The target is molybdenum cofactor biosynthesis protein B, and the binder is a small helical protein of 71 residues.

Target sequence: MTDSRHNDAGGPKPGHHSHPHRKQAFAEVATQVVTVSDTRTLETDTGGALVADFLKEAGHPIAGRSIVADEPDQIASALQAALADEKVRAVVLTGGTGVAPRDVTPDTVEPLLERIIPGFGELFRQLSYEDIGSAALLSRAVAGLCRGRVVFVIPGSRGAVRLAMEKLIIPELGHLAGEAVKTR

Starting binder sequence: MTEMEKTFAGLGEFLKEVLNAPTKAEREELSDELQNRTEDASREFPKDPEANALGLAFMLAIAEIGRQDKQ

Predicted complex (target, then binder):
Amino acid sequence: MTDSRHNDAGGPKPGHHSHPHRKQAFAEVATQVVTVSDTRTLETDTGGALVADFLKEAGHPIAGRSIVADEPDQIASALQAALADEKVRAVVLTGGTGVAPRDVTPDTVEPLLERIIPGFGELFRQLSYEDIGSAALLSRAVAGLCRGRVVFVIPGSRGAVRLAMEKLIIPELGHLAGEAVKTR
Amino acid sequence: MTEMEKTFAGLGEFLKEVLNAPTKAEREELSDELQNRTEDASREFPKDPEANALGLAFMLAIAEIGRQDKQ
């Protein structure tokens, strides 16, 4: 099969940059949003809704929104389902990132990533420290590449979502999604 | 009391509501709001060492409430 559907779905779109044949970034990154919570529903999930709002305002399609419990198997299954969907180019998981025993999202997701982007967590904690002080010690954030997509894990609080989305994810999402498809 | 002290005293009063929540689900929802309010308070006093220490203390209390709810 010489079907180029993979290349077309994963490649940069014409007209996004001033130099089309060197364009390595997606103009539109279809993103799955996964909220990790034992108690939220889609109606009460303000953190996931805020992630989706940032993506929509930036012109990125929402591939879907889901909520899973703070359980490693559910988190892993939701990530793997998102990565199995050919239209999904990015995944944002929010919640379950503190230091309590129930905060298992980074511990579950990080081993599943093929390549960690260490600078994401480093920059998030630097920005968080400037924002909320030493409480930033208790927040974890992870990003990486997996199966041709970029994956982000961020805290679920309003301030943390705004910080991560506005300062880190939205500005770099197109580029990181483009990098993810360039390497196997 | 200073403005910082008033702010964190208010967080302490809200913590009482969290601890008195009638269900685990309501306590988690109130804990999420306490976390948001604690972050707002830290943001209001970003270079105050006592506010930073109190912000961390409230975050640790929230983590412990979550641990207790799992037991």

Everything below, structures and outcomes alike, was computed; no binding was measured in the laboratory.

## Mutant 1: E50->K

The first edit swapped a negative side chain for a positive one near the start of the binder's helix 3. The E50->K variant of the binder was predicted to engage the target about as strongly as the parent sequence, here the starting design, did. It was not carried forward. Neither E50 nor K50 made a lasting contact with the target. That probably explains the flat result: even a full reversal of charge matters little where the side chain has no partner.

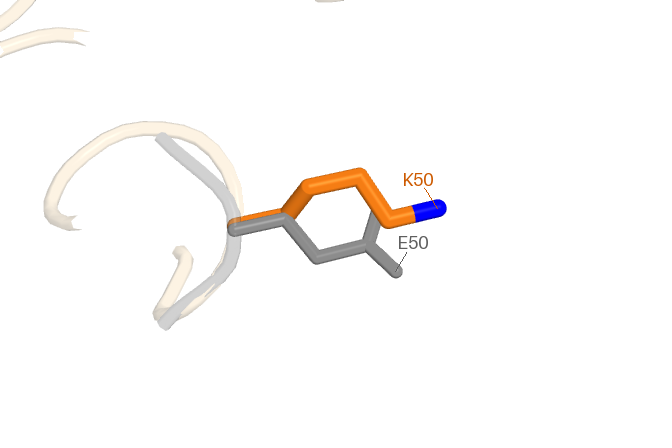
Close-up of E50->K, with the old side chain in gray and the new one in orange; target residues would be blue, but none lies close enough to be drawn. Here and below, any dashes link polar atoms that lie close in one sampled model; only those that persist from model to model count as bonds in the text.

## Mutant 2: K70->E

This edit also reversed a charge, but near the far end of helix 3, where the binder's K70 lay against the target's R102. With K70->E, this binder was predicted to grip the target better, and the edit was carried forward into the parent sequence. K70 had put one positive charge beside another. E70 still rested against R102, now with the opposite charge. The likely reason for the gain is that a repulsive pairing became an attractive one.

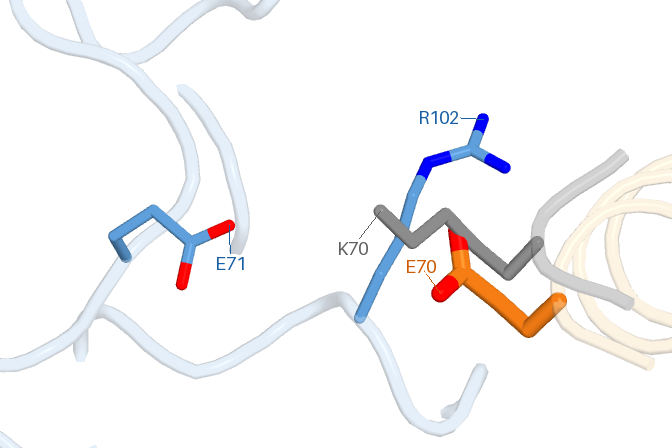
Close-up of K70->E, with the target's E71 and R102.

## Mutant 3: L30->K and N52->Q

Two edits came together here: L30->K in the binder's helix 2 and N52->Q in helix 3. The binder with both was a weaker predicted hit than the parent sequence, which stayed as it was. Position 30 had no steady contact with the target before or after. At position 52, N52 had hydrogen-bonded to the backbone of the target's S134, while Q52 only grazed that residue. The lost hydrogen bond may explain the drop, but this mutant alone could not separate the two edits.

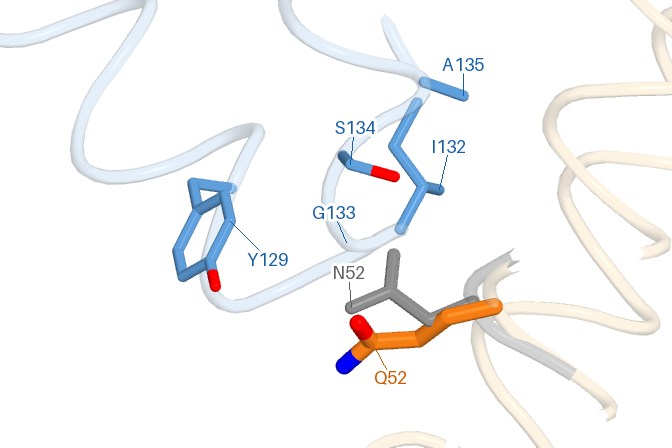
Close-up of N52->Q, with the target's Y129, I132, G133, S134 and A135.

## Mutant 4: L56->I

Here one nonpolar side chain replaced another of the same size but different branching, in the middle of helix 3. It seems that L56->I, when placed in the parent sequence, was unfavorable to predicted binding, and it was dropped. L56 had sat against the target's L138. I56 rested on S134 and A135 instead. Since size and greasiness hardly changed, the likely cost was one of shape: the isoleucine no longer met the leucine it had been paired with.

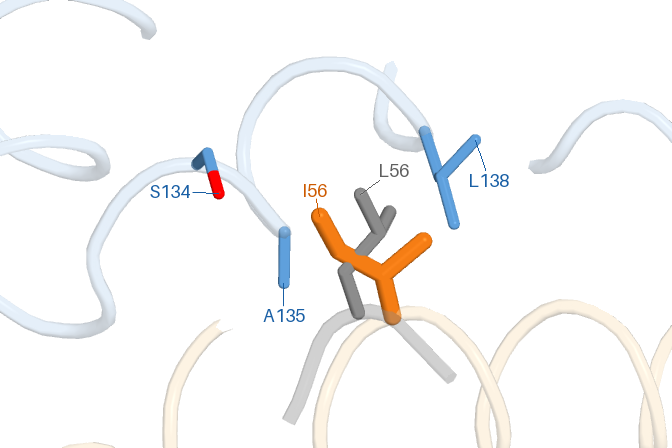
Close-up of L56->I, with the target's S134, A135 and L138.

## Mutant 5: A25->G and L56->Q

This mutant joined A25->G, near the start of helix 2, to L56->Q in helix 3. The double variant was predicted to engage the target far less strongly than the parent sequence did, and neither edit was kept. Before the change, A25 made only slight contact with the target's T39, while L56 sat on L138. Afterward the modelled pose was too uncertain for its contacts to be read. A polar glutamine facing a nonpolar leucine is a plausible cause, though A25->G was never tested by itself.

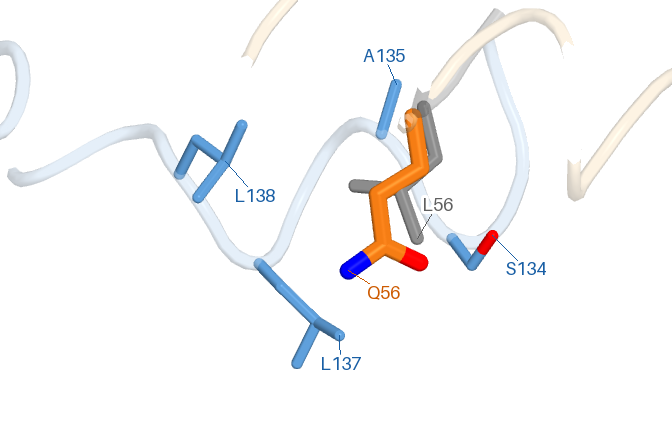
Close-up of L56->Q, with the target's S134, A135, L137 and L138.

## Mutant 6: A25->Q and L56->N

The same two positions changed again, this time to A25->Q and L56->N. With this pair, the binder was predicted to grip the target far worse, and the parent sequence was unchanged. Once more the model gave no arrangement reliable enough to interpret. Asparagine, like glutamine, is polar and a poor match for the target's L138, so the result fits the same inference as before. The share owed to the larger side chain at position 25 remains unknown.

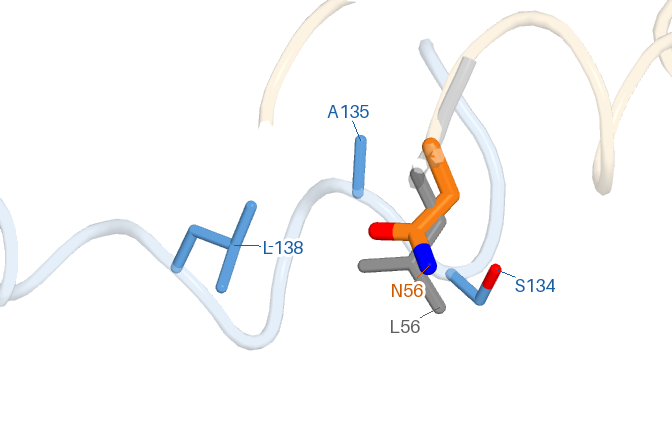
Close-up of L56->N, with the target's S134, A135 and L138.

## Mutant 7: N52->Q

This time N52->Q was made alone, without the change at position 30. The binder with N52->Q was a weaker predicted hit than the parent sequence, so N52 stayed. The hydrogen bond from N52 to the backbone of the target's S134 disappeared, and Q52 made only faint contact with I132, G133 and S134. Glutamine carries the same amide group on a longer side chain, and in this setting the extra length probably cost the binder its hydrogen bond. The edit was therefore enough to weaken the prediction without any help from L30->K.

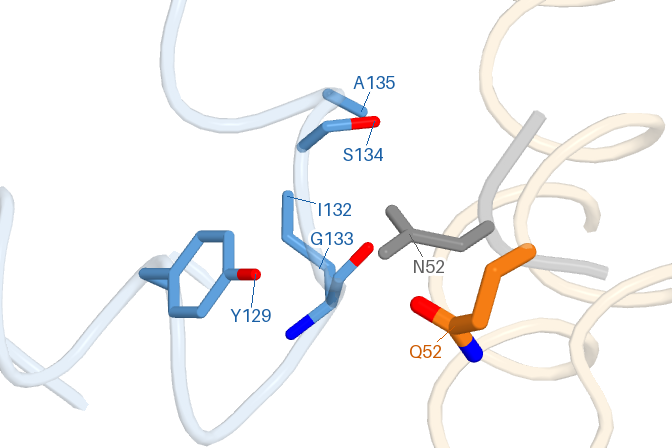
Close-up of N52->Q made alone, with the target's Y129, I132, G133, S134 and A135.

## Mutant 8: E29->Q

This edit removed a negative charge from helix 2 while keeping the side chain about the same size. It seems that E29->Q, when placed in the parent sequence, was inconsequential for predicted binding, and it was not carried forward. E29 had rested against the target's T39. Q29 did the same and added a hydrogen bond to the backbone of T39. The contacts do not explain why that extra bond brought no gain, but the result suggests that the charge itself was not essential here.

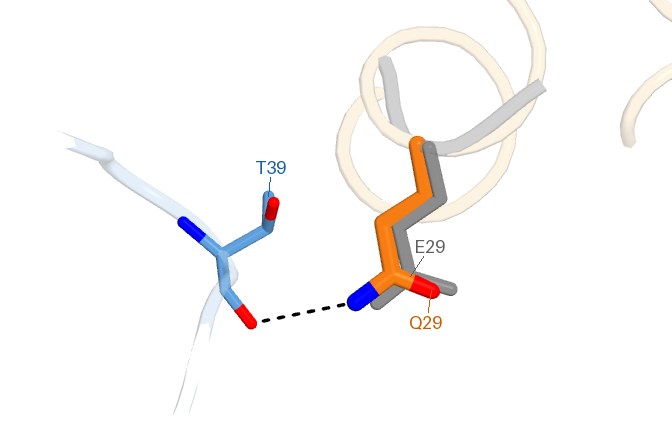
Close-up of E29->Q, with the target's T39.

## Mutant 9: N36->S

Here a small polar side chain replaced a larger one in the middle of helix 2. The N36->S variant was predicted to engage the target far less strongly than the parent sequence did, and it was rejected. N36 had lain against the target's S157 and R158 and hydrogen-bonded to the backbone of R158. With S36, the model could not settle on a trustworthy pose. Serine can also form hydrogen bonds, but it is shorter, so it probably could not replace both the reach and the contact area of asparagine.

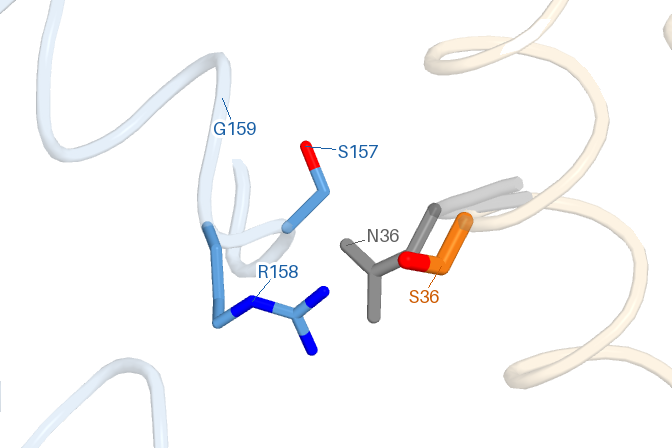
Close-up of N36->S, with the target's S157, R158 and G159.

## Mutant 10: E29->K and L56->I

This pair combined a charge reversal at position 29 with the leucine-to-isoleucine change at position 56. With E29->K and L56->I, the binder was predicted to grip the target far worse, and both edits were dropped. K29 lost the contact with the target's T39, and I56 again moved from L138 to S134 and A135. L56->I alone had given a smaller drop, so E29->K probably added harm of its own, perhaps through the lost contact with T39.

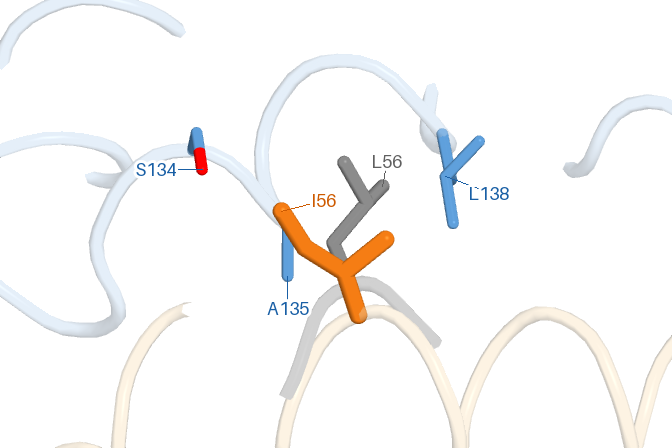
Close-up of L56->I in the double mutant, with the target's S134, A135 and L138.

## Mutant 11: P46->V and N52->Q

N52->Q returned here, joined by P46->V in the loop between helices 2 and 3. The binder with both edits was a far stronger predicted hit than the parent sequence, and both were carried forward. P46 had touched nothing on the target, whereas V46 rested on I132, one nonpolar side chain against another. Q52 now sat on G133 and hydrogen-bonded to S134. Elsewhere, the binder's R43 gained contact with I132, and L56 with L137. Because N52->Q alone had been harmful, the gain depended on P46->V, either by itself or in partnership with Q52. P46->V was never tried alone.

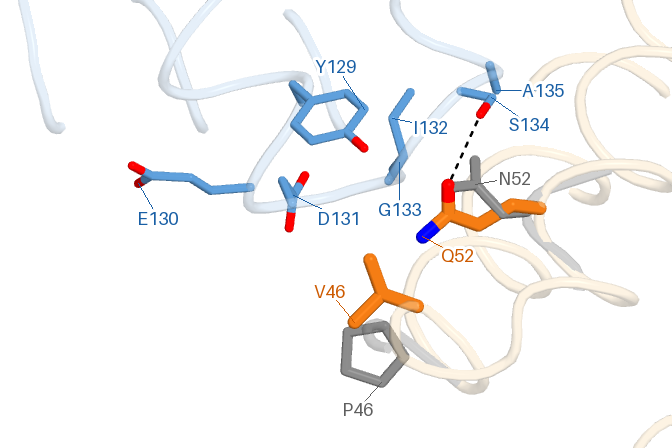
Close-up of P46->V and N52->Q, with the target's Y129, E130, D131, I132, G133, S134 and A135.

## Mutant 12: E29->A and E70->K

This mutant trimmed position 29 to a small alanine and returned position 70 to its original lysine. It seems that the pair, when placed in the parent sequence, was inconsequential for predicted binding, and the parent was kept. A29 made only slight contact with the target's T39. K70 kept its contact with P101 but lost the salt bridge that E70 had formed with R102. Meanwhile the binder's D32 exchanged its salt bridge with R40 for one with R102, which may have made up for the loss. Position 70 therefore looked less decisive here than it had earlier.

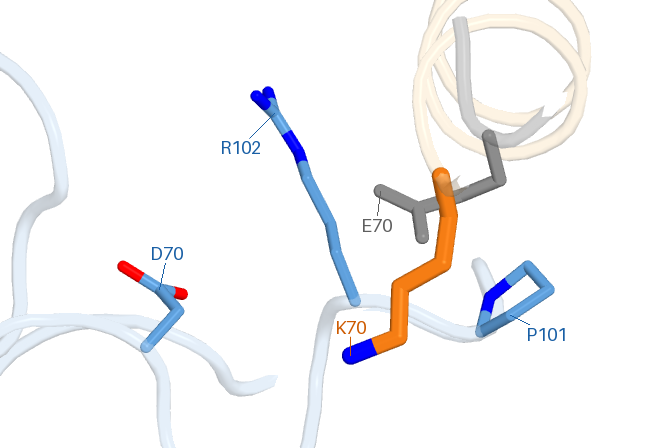
Close-up of E70->K, with the target's D70, P101 and R102.

## Mutant 13: R43->F and G55->S

One edit put an aromatic ring in place of a positive side chain in helix 2, and the other added a small polar group in helix 3. The variant with R43->F and G55->S was predicted to engage the target far less strongly than the parent sequence did, and neither edit was kept. R43 had formed a salt bridge with the target's D131 and also touched I132; G55 only brushed A135. The new pose was too doubtful to interpret. Phenylalanine has no charge to offer D131, a likely reason for the loss, but the two edits were never separated.

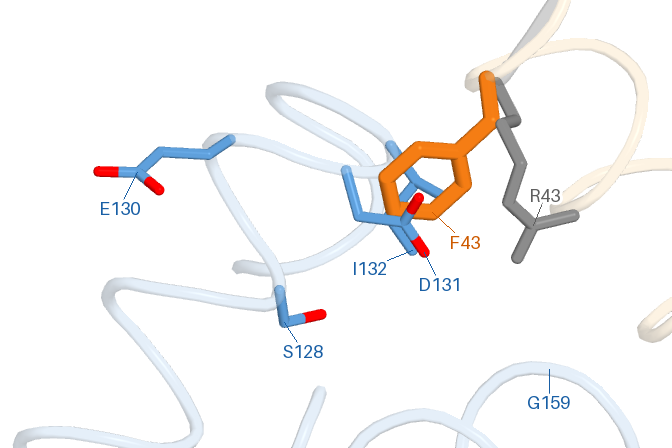
Close-up of R43->F laid onto the earlier design's pose, with the target's S128, E130, D131, I132 and G159.

## Mutant 14: K24->R and A53->V

This pair exchanged one positive side chain for another near the start of helix 2 and enlarged a small nonpolar one in helix 3. With K24->R and A53->V, this binder was predicted to grip the target better, and both edits joined the parent sequence. The contacts do not readily explain why. R24 came close to the target's R102, a pairing of like charges that should not help, and position 53 touched nothing on the target before or after. Q52 did gain a hydrogen bond to the backbone of S134, but neither edit can be credited on its own.

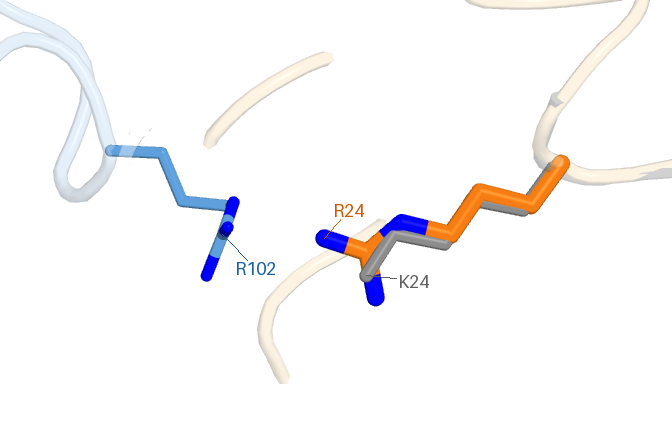
Close-up of K24->R, with the target's R102.

## Mutant 15: Q52->H

The last edit placed an aromatic, polar histidine at position 52. The binder with Q52->H was a comparable predicted hit to the parent sequence, so Q52 stayed. H52 kept the hydrogen bonds to S134 and its backbone, kept the contact with G133, and added contacts with Y129 and S134. The shared hydrogen bonds probably account for the similar result, with the added contacts bringing no visible benefit.

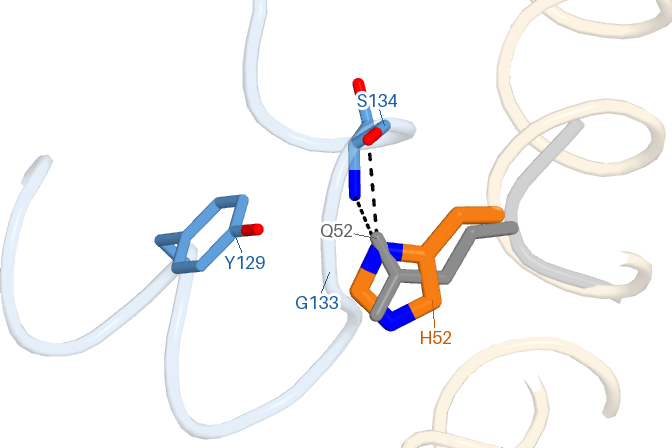
Close-up of Q52->H, with the target's Y129, G133 and S134.

## The best design and what this target wants

The best design was the parent sequence left after mutant 14. It carried K24->R, P46->V, N52->Q, A53->V and K70->E, and was predicted to bind far better than the starting design.

Final binder sequence: MTEMEKTFAGLGEFLKEVLNAPTRAEREELSDELQNRTEDASREFVKDPEAQVLGLAFMLAIAEIGRQDEQ

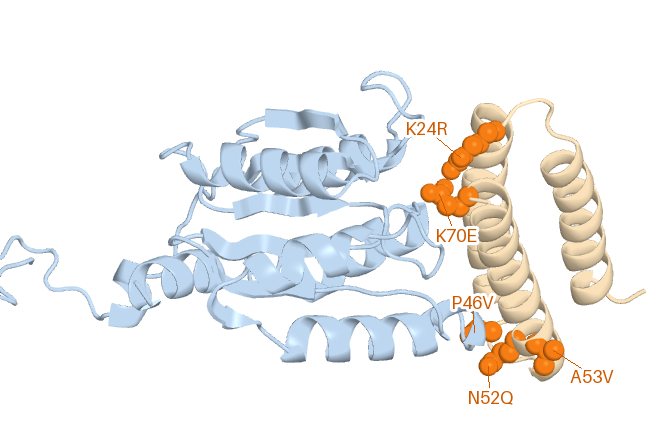
The whole final complex, with the target in pale blue, the binder in pale orange, and the side chains that differ from the start shown as orange spheres.

The predictions favor a binder that meets this target in three ways.

First, it needs nonpolar side chains over the target's I132 and its L137 and L138. Leucine suited position 56: isoleucine was worse there, and both mutants with a polar side chain fared far worse, though each also changed position 25. Valine at 46 reached I132, but its benefit was seen only together with Q52.

Second, it needs polar side chains of the right length. N36 served S157 and R158, and shortening it to serine was very costly. At position 52, the best choice depended on the surroundings: asparagine beat glutamine beside P46, while glutamine and histidine did equally well once V46 was present.

Third, it needs charges that oppose the target's. R43 faced D131, and losing it, along with the change at G55, went badly. D32 paired with R40. A negative side chain at 70 suited R102 at first, although restoring lysine later, together with E29->A, made little difference.

Position 29 accepted glutamine, and also alanine in a double mutant, but lysine looked risky. Position 50 tolerated a reversed charge. The gain from K24->R and A53->V remains unexplained and should be treated as belonging to the pair.

The things to avoid are polar side chains facing the leucines, a shortened side chain at 36, and the loss of the positive charge opposite D131.